# Fitting a nanobody to desulfoferrodoxin

This site on desulfoferrodoxin from Eubacteriales mixes greasy side chains with charged ones. A binder has to cover the former without burying the latter unpaired. The structures here are computed, and every verdict on binding comes from calculation, not experiment.

Target: MKQTLTFFRCAHCGAILSELRRGARPLCCGEPMCALTPNAAVASLDRHLPYVEIGGDQLTCRVGIEPHEMTEAHFIEWICLETVKGYQWKRMQLGEDAVPQAEFKIADDLPVACYAYCNLHGLWRTSI

Starting nanobody: EVQLVESGGGLVQPGGSLRLSCAASDYTYDIDYMGWYRQAPGKGREFVAAISDGGLPIYADSVKGRFTISRDNSKNTVYLQMNSLRAEDTAVYYCAAANREKDPGVYWGQGTQVTVSS

Co-folded model of the target and the binder:
Amino acid sequence: MKQTLTFFRCAHCGAILSELRRGARPLCCGEPMCALTPNAAVASLDRHLPYVEIGGDQLTCRVGIEPHEMTEAHFIEWICLETVKGYQWKRMQLGEDAVPQAEFKIADDLPVACYAYCNLHGLWRTSI
Amino acid sequence: EVQLVESGGGLVQPGGSLRLSCAASDYTYDIDYMGWYRQAPGKGREFVAAISDGGLPIYADSVKGRFTISRDNSKNTVYLQMNSLRAEDTAVYYCAAANREKDPGVYWGQGTQVTVSS
Repeated sequence: MKQTLTFFRCAHCGAILSELRRGARPLCCGEPMCALTPNAAVASLDRHLPYVEIGGDQLTCRVGIEPHEMTEAHFIEWICLETVKGYQWKRMQLGEDAVPQAEFKIADDLPVACYAYCNLHGLWRTSI
Repeated sequence: EVQLVESGGGLVQPGGSLRLSCAASDYTYDIDYMGWYRQAPGKGREFVAAISDGGLPIYADSVKGRFTISRDNSKNTVYLQMNSLRAEDTAVYYCAAANREKDPGVYWGQGTQVTVSS
């Protein structure tokens, strides 16, 4: 029906993927992959929910109204912006990204949702 | 194809208010998102505000606190209440609408002029 961006994770190797076209549930390591449910973990909302700011044609997604930590044990791996026309994905880098945020250009498009993936607490989503 | 008709633009003094309306018609599917962009002379089109069919609004930082977007889903109509208007708000305001079910795209209205001048 309505197209919603879905992420799958392998419970064995940790691979994460999303479909460009909807199909059968993907397999990894001989098993069906698990669809990630956003906002399912019991963890600080103030540090995990994406926060969005828009100015001009630029959207900034920041993970947490209180910035999430970026340490080897606990960090944000990536941020994804979903729009009407598609999506944009940016990898976070330990040691270079002191705060987990990403900037996206939105030209003649409409923002739909921002996603963040925490290595310990999974997928988080804020609808826009 | 979705048709969008804007209304409510005009000339207003600084500090004044205007309310824009945009009605959608000729749609096959529910309209998931509606919003407003604006374009000042010589500048690119910029995001102003958007609202989902669930009523969750988002605003550009430059209009936050002054503009309020709202939506009547029974009429597929979006409104933009613009208060405390400033000269830099002068622009053509474009209504935008999107349905993501079959053919993801953004539909645009023809635009309505808002002029903030003494």

Numbering runs sequentially along each chain, not by an antibody scheme. Each mutant is made from the baseline, the best design so far, and compared with it. All mutations are in the binder.

## CDR3 and its surroundings

Problem: P104 in CDR3 only grazes target V84. What does P104→G do?

Solution: Predicted affinity increases, and this mutant becomes the baseline. G104 lightly touches target V84 and K85, and binder V106 gains packing against K85. Glycine's flexible backbone probably lets the loop settle closer.

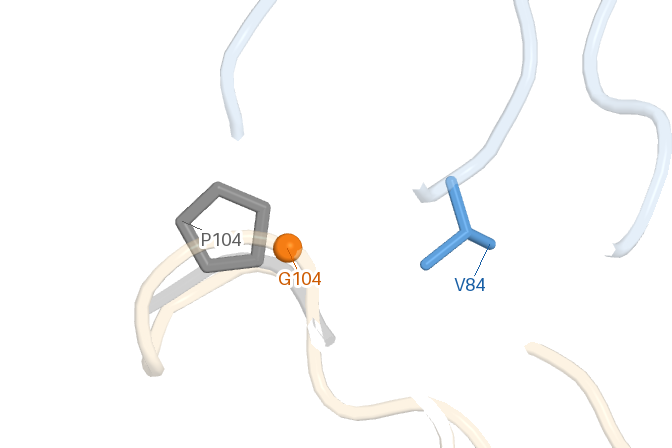
P104→G near target V84, with the old side chain gray, the new one orange and target residues blue, as in all close-ups. Each close-up shows one of several predicted models, with close polar atoms joined by dashes; the text follows the consensus of the predictions, so the two can differ.

Problem: G104 sits lightly against target V84 and K85. Could G104→D make use of that lysine?

Solution: The mutation is predicted to be strongly deleterious, so G104 stays. The model cannot place the binder reliably. Despite the nearby positive charge, this bend may lack room for a projecting side chain.

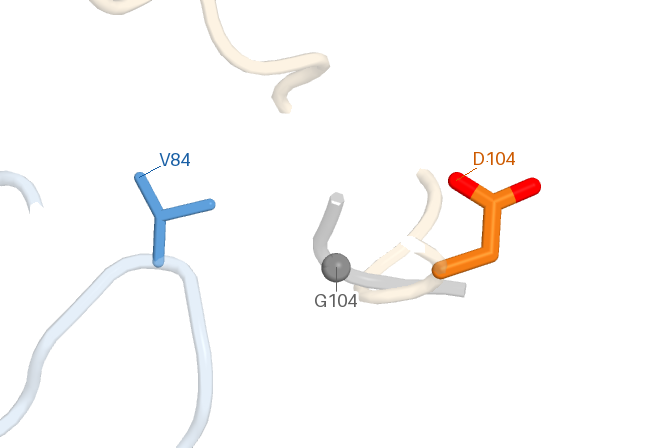
G104→D laid onto the baseline pose, near target V84.

Problem: E101 in CDR3 rests against target M1. How does the shorter acid in E101→D fare?

Solution: It is predicted to be neutral and is not kept. D101 still packs against M1 and hydrogen-bonds to the backbone of target M1 and K2. A chain end is often mobile, which may limit what such bonds are worth.

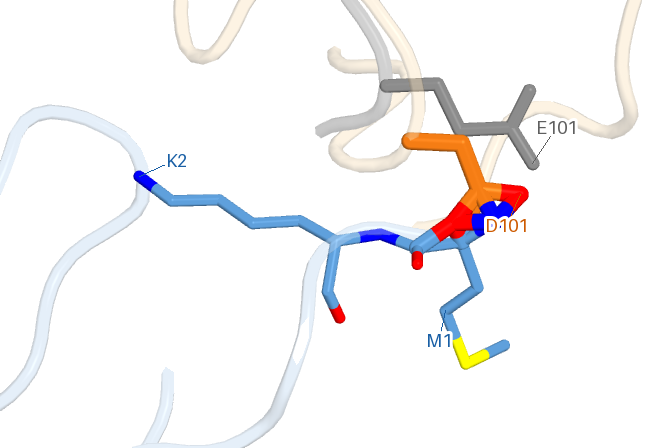
E101→D with target M1 and K2.

Problem: G104 brushes the nonpolar target V84. What about a nonpolar partner for it, G104→I?

Solution: Predicted affinity decreases sharply, and glycine remains. No dependable binding geometry emerges. With aspartate and isoleucine both disfavored, shape looks more important than polarity: the bend seems to accept only glycine or, less well, proline's compact ring.

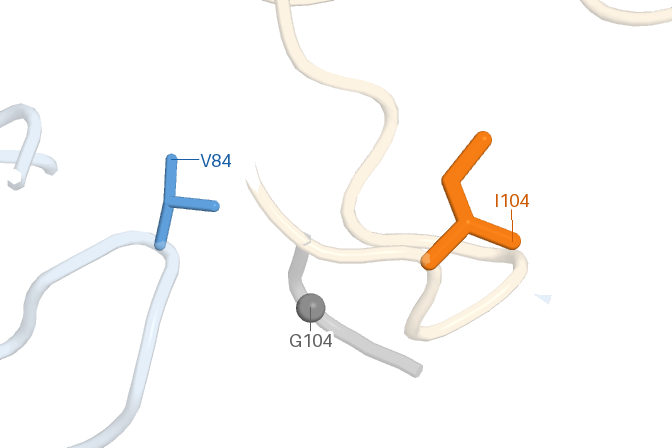
G104→I laid onto the baseline pose, near target V84.

Problem: In CDR3, A96 just reaches target L110, while G104 skirts V84 and K85. What follows from A96→K + G104→N?

Solution: The predicted effect is strongly negative, and the pair is dropped. The binder's placement becomes uncertain. Lysine could crowd the leucine, and asparagine could disturb the bend, but their effects cannot be separated.

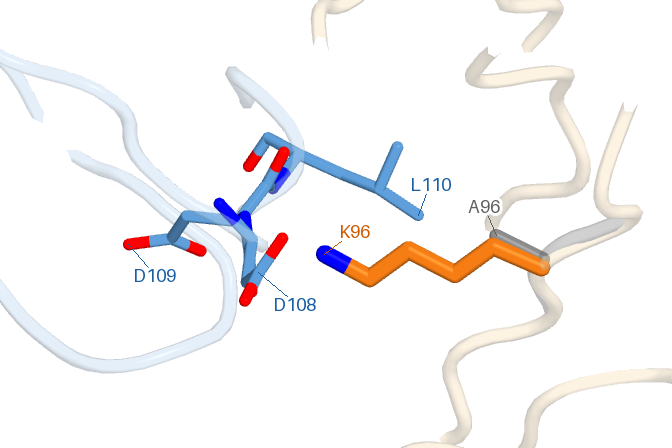
A96→K laid onto the baseline pose, with target D108, D109 and L110.

Problem: Y33 in CDR1 lies against target V84 and V112. R100 in CDR3 packs on those valines and Q3, hydrogen-bonds to Q3's backbone and forms a salt bridge with target E82. G105 grazes V84. What does Y33→S + R100→T + G105→M do?

Solution: The combination is predicted to be very deleterious and is discarded. It yields no trustworthy complex. Losing an aromatic ring and a charge pair could both matter, as could the added methionine.

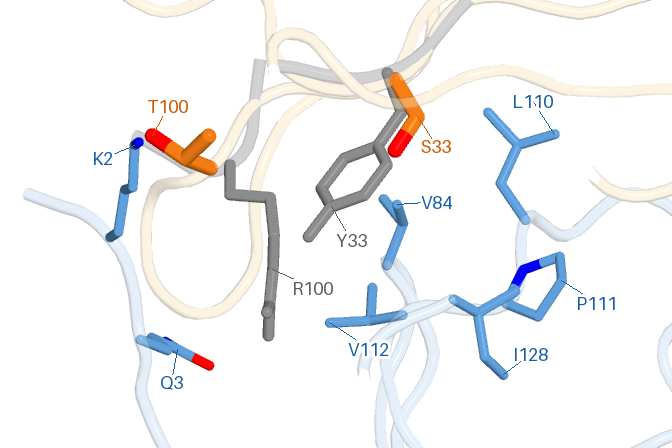
Y33→S + R100→T laid onto the baseline pose, with target residues including Q3, V84 and V112.

Problem: V106 in CDR3 nestles against target V84 and K85. How does a larger side chain, V106→Y, compare?

Solution: Predicted affinity decreases greatly, so valine stays. The model finds no convincing docking arrangement. The ring may be too bulky for a space that valine fits.

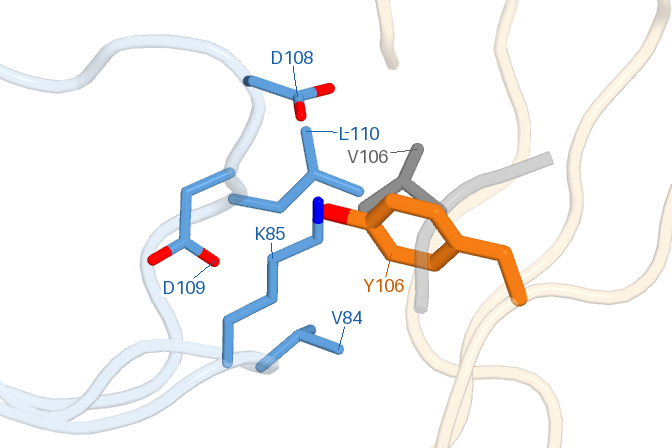
V106→Y with target V84, K85, D108, D109 and L110.

Problem: One of V106's packing partners, target K85, is positively charged. What does V106→E do?

Solution: Here too the predicted effect is strongly negative, with no settled pose, and the baseline stands. Glutamate would put a charge beside V84 and near the target's acidic D108. Together, the substitutions suggest a need for a compact, nonpolar residue.

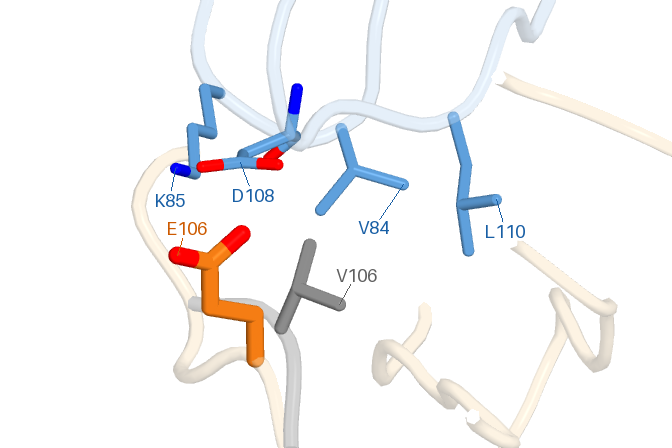
V106→E laid onto the baseline pose, with target V84, K85, D108 and L110.

## CDR1 and CDR2

Problem: L56 in CDR2 leans on I128, the target's last residue. What is the effect of L56→N?

Solution: The mutation is predicted to be beneficial and joins the baseline. N56 keeps the packing on I128, and framework D61 gains packing against target I54. A polar amide may suit this chain end better than leucine, though the contacts give no clear explanation.

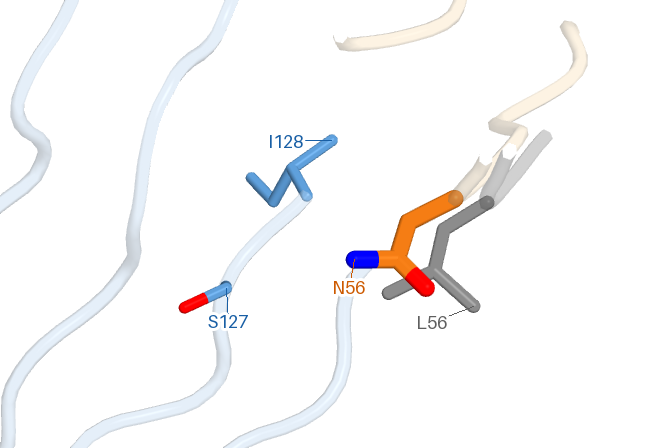
L56→N with target S127 and I128.

Problem: Y33 covers target V84 and V112. What happens with Y33→A alone?

Solution: Predicted affinity decreases steeply, and tyrosine is retained. The complex is no longer modelled with confidence. In this baseline, removing the ring probably leaves a gap over the valines.

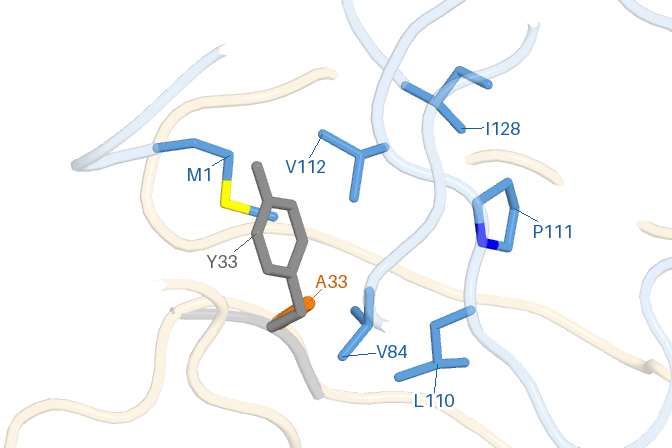
Y33→A with target residues including V84, L110 and V112.

Problem: D32 in CDR1 makes only slight contact with target K2. Does removing its charge with D32→N matter?

Solution: The change is predicted to be deleterious and is set aside. N32 has no persistent contact with the target. Even a loose attraction between aspartate and lysine may help in this arrangement.

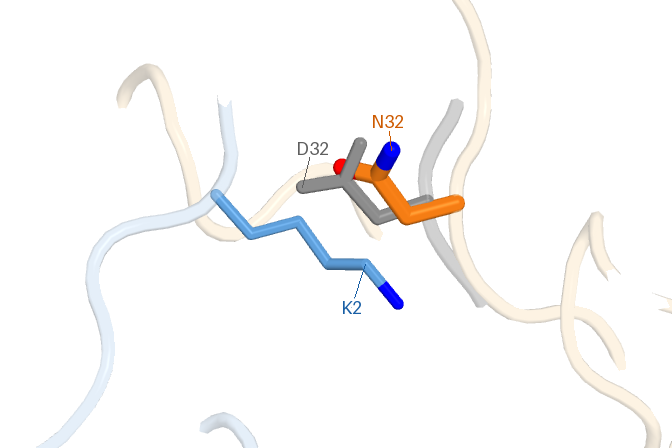
D32→N near target K2.

Problem: S52 in CDR2 just touches target I128. What does the long, positive side chain of S52→R bring?

Solution: Its predicted effect is severely negative, so serine stays. No reliable pose is found. Arginine may be too large here, and target R125 could repel it.

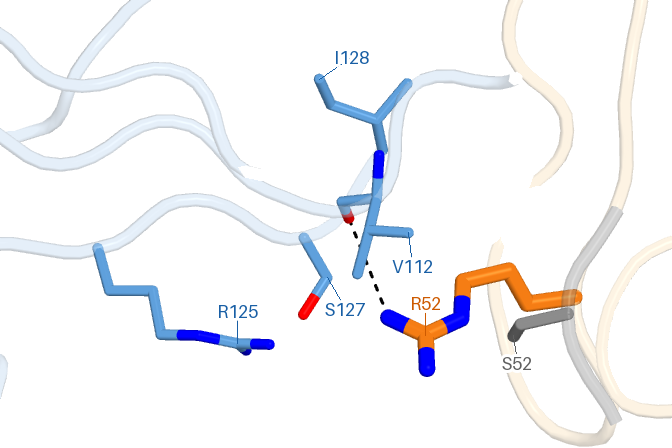
S52→R with target V112, R125, S127 and I128.

## The loops around the hydrophobic patch

Problem: D32 grazes target K2. In CDR3, A98 packs against target V84, which G105 brushes. How does D32→N + A98→G + G105→H fare?

Solution: The set is predicted to be highly deleterious and is not adopted. The binder shifts. N32 and H105 find no lasting partner, and G98 only skims target L110. Packing is lost between binder I58 and target P111, binder D61 and target I54, and binder R100 and target V112. The shift may explain why the penalty exceeds that of D32→N alone.

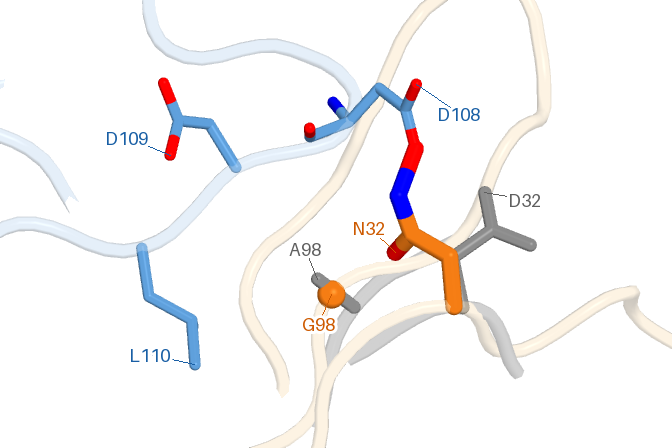
A98→G and D32→N, with the old binder laid onto the new pose, near target D108, D109 and L110.

Problem: Y33 packs against target V84 and V112, A98 rests on V84, and G105 grazes it. What does Y33→A + A98→G + G105→H do?

Solution: Predicted affinity increases, and all three enter the baseline. A33 packs against target L110, G98 lightly touches V84 and L110, and H105 brushes V84. In CDR2, A50 gains packing on target P111, while S52 packs on I128 and forms a backbone-to-backbone hydrogen bond with it. Framework F47 loses its packing on P111. Binder D61 loses its packing on I54 but also escapes the like charge of target E53.

Y33→A was strongly disfavored alone, so its effect depends on the accompanying changes. Shrinking positions 33 and 98 together may let the binder reseat around L110, although no single mutation can take the credit.

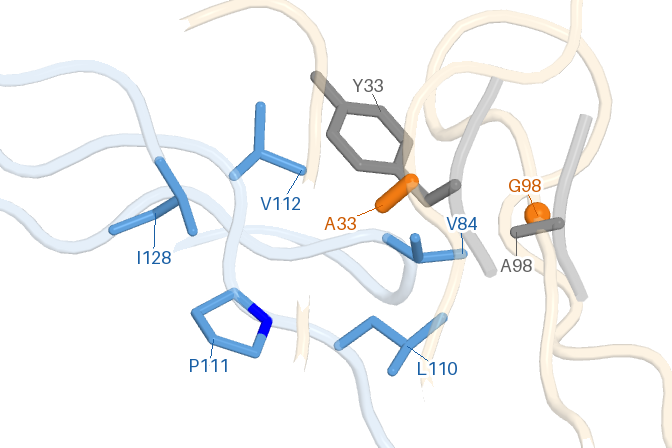
Y33→A + A98→G with target V84, L110, P111, V112 and I128.

Problem: D32 now has no stable target contact, and I58 in CDR2 packs against target V52, I54, P111 and I128. What comes of D32→N + I58→L?

Solution: The predicted effect is positive, and both are kept. N32 lightly touches target Q3 and V112. L58 holds V52, I54 and P111, and exchanges I128 for E53. Leucine's branching may fit this strand better, and the charge at 32 may be dispensable once it no longer meets K2. Neither mutation is tested alone on this baseline.

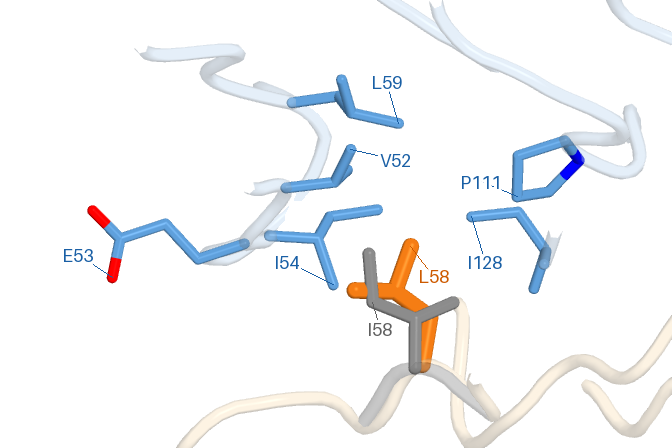
I58→L with target V52, E53, I54, L59, P111 and I128.

## The whole interface

The best design carries D32→N + Y33→A + L56→N + I58→L + A98→G + P104→G + G105→H. Its interface is modelled confidently, and its predicted affinity is far above that of the start.

Final nanobody: EVQLVESGGGLVQPGGSLRLSCAASDYTYDINAMGWYRQAPGKGREFVAAISDGGNPLYADSVKGRFTISRDNSKNTVYLQMNSLRAEDTAVYYCAAGNREKDGHVYWGQGTQVTVSS

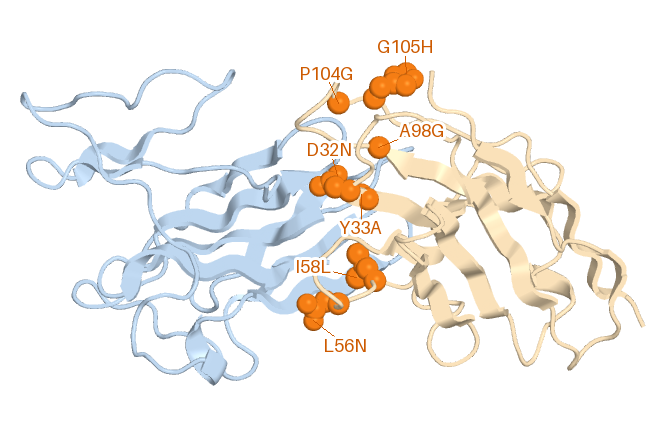
The final complex, with the target pale blue, the binder pale orange and side chains that differ from the start as orange spheres.

The predictions favor nonpolar cover for the target's hydrophobic patch. Small binder residues A33 and A96 meet target L110, while F47, A50 and L58 meet P111, with F47 and L58 also covering I54. A compact V106 suits target V84 and K85, supported by glycine at 104. At the target's C-terminus, modest polar residues fit: S52 and N56 hydrogen-bond to the backbone of I128 and S127, respectively.

Around the patch, the model pairs opposite charges: binder R100 with target E82, binder R45 with target D108, and binder E101 with target R22. Binder Y37 hydrogen-bonds to the backbone of target D108 and D109, and binder W108 packs against that D108. Most of these contacts are not tested individually.

The predictions disfavor projecting side chains at 104, bulk or negative charge at 106, and arginine at 52. They favor alanine at 33 only alongside the CDR3 changes, and asparagine at 32 only in the reseated interface with L58.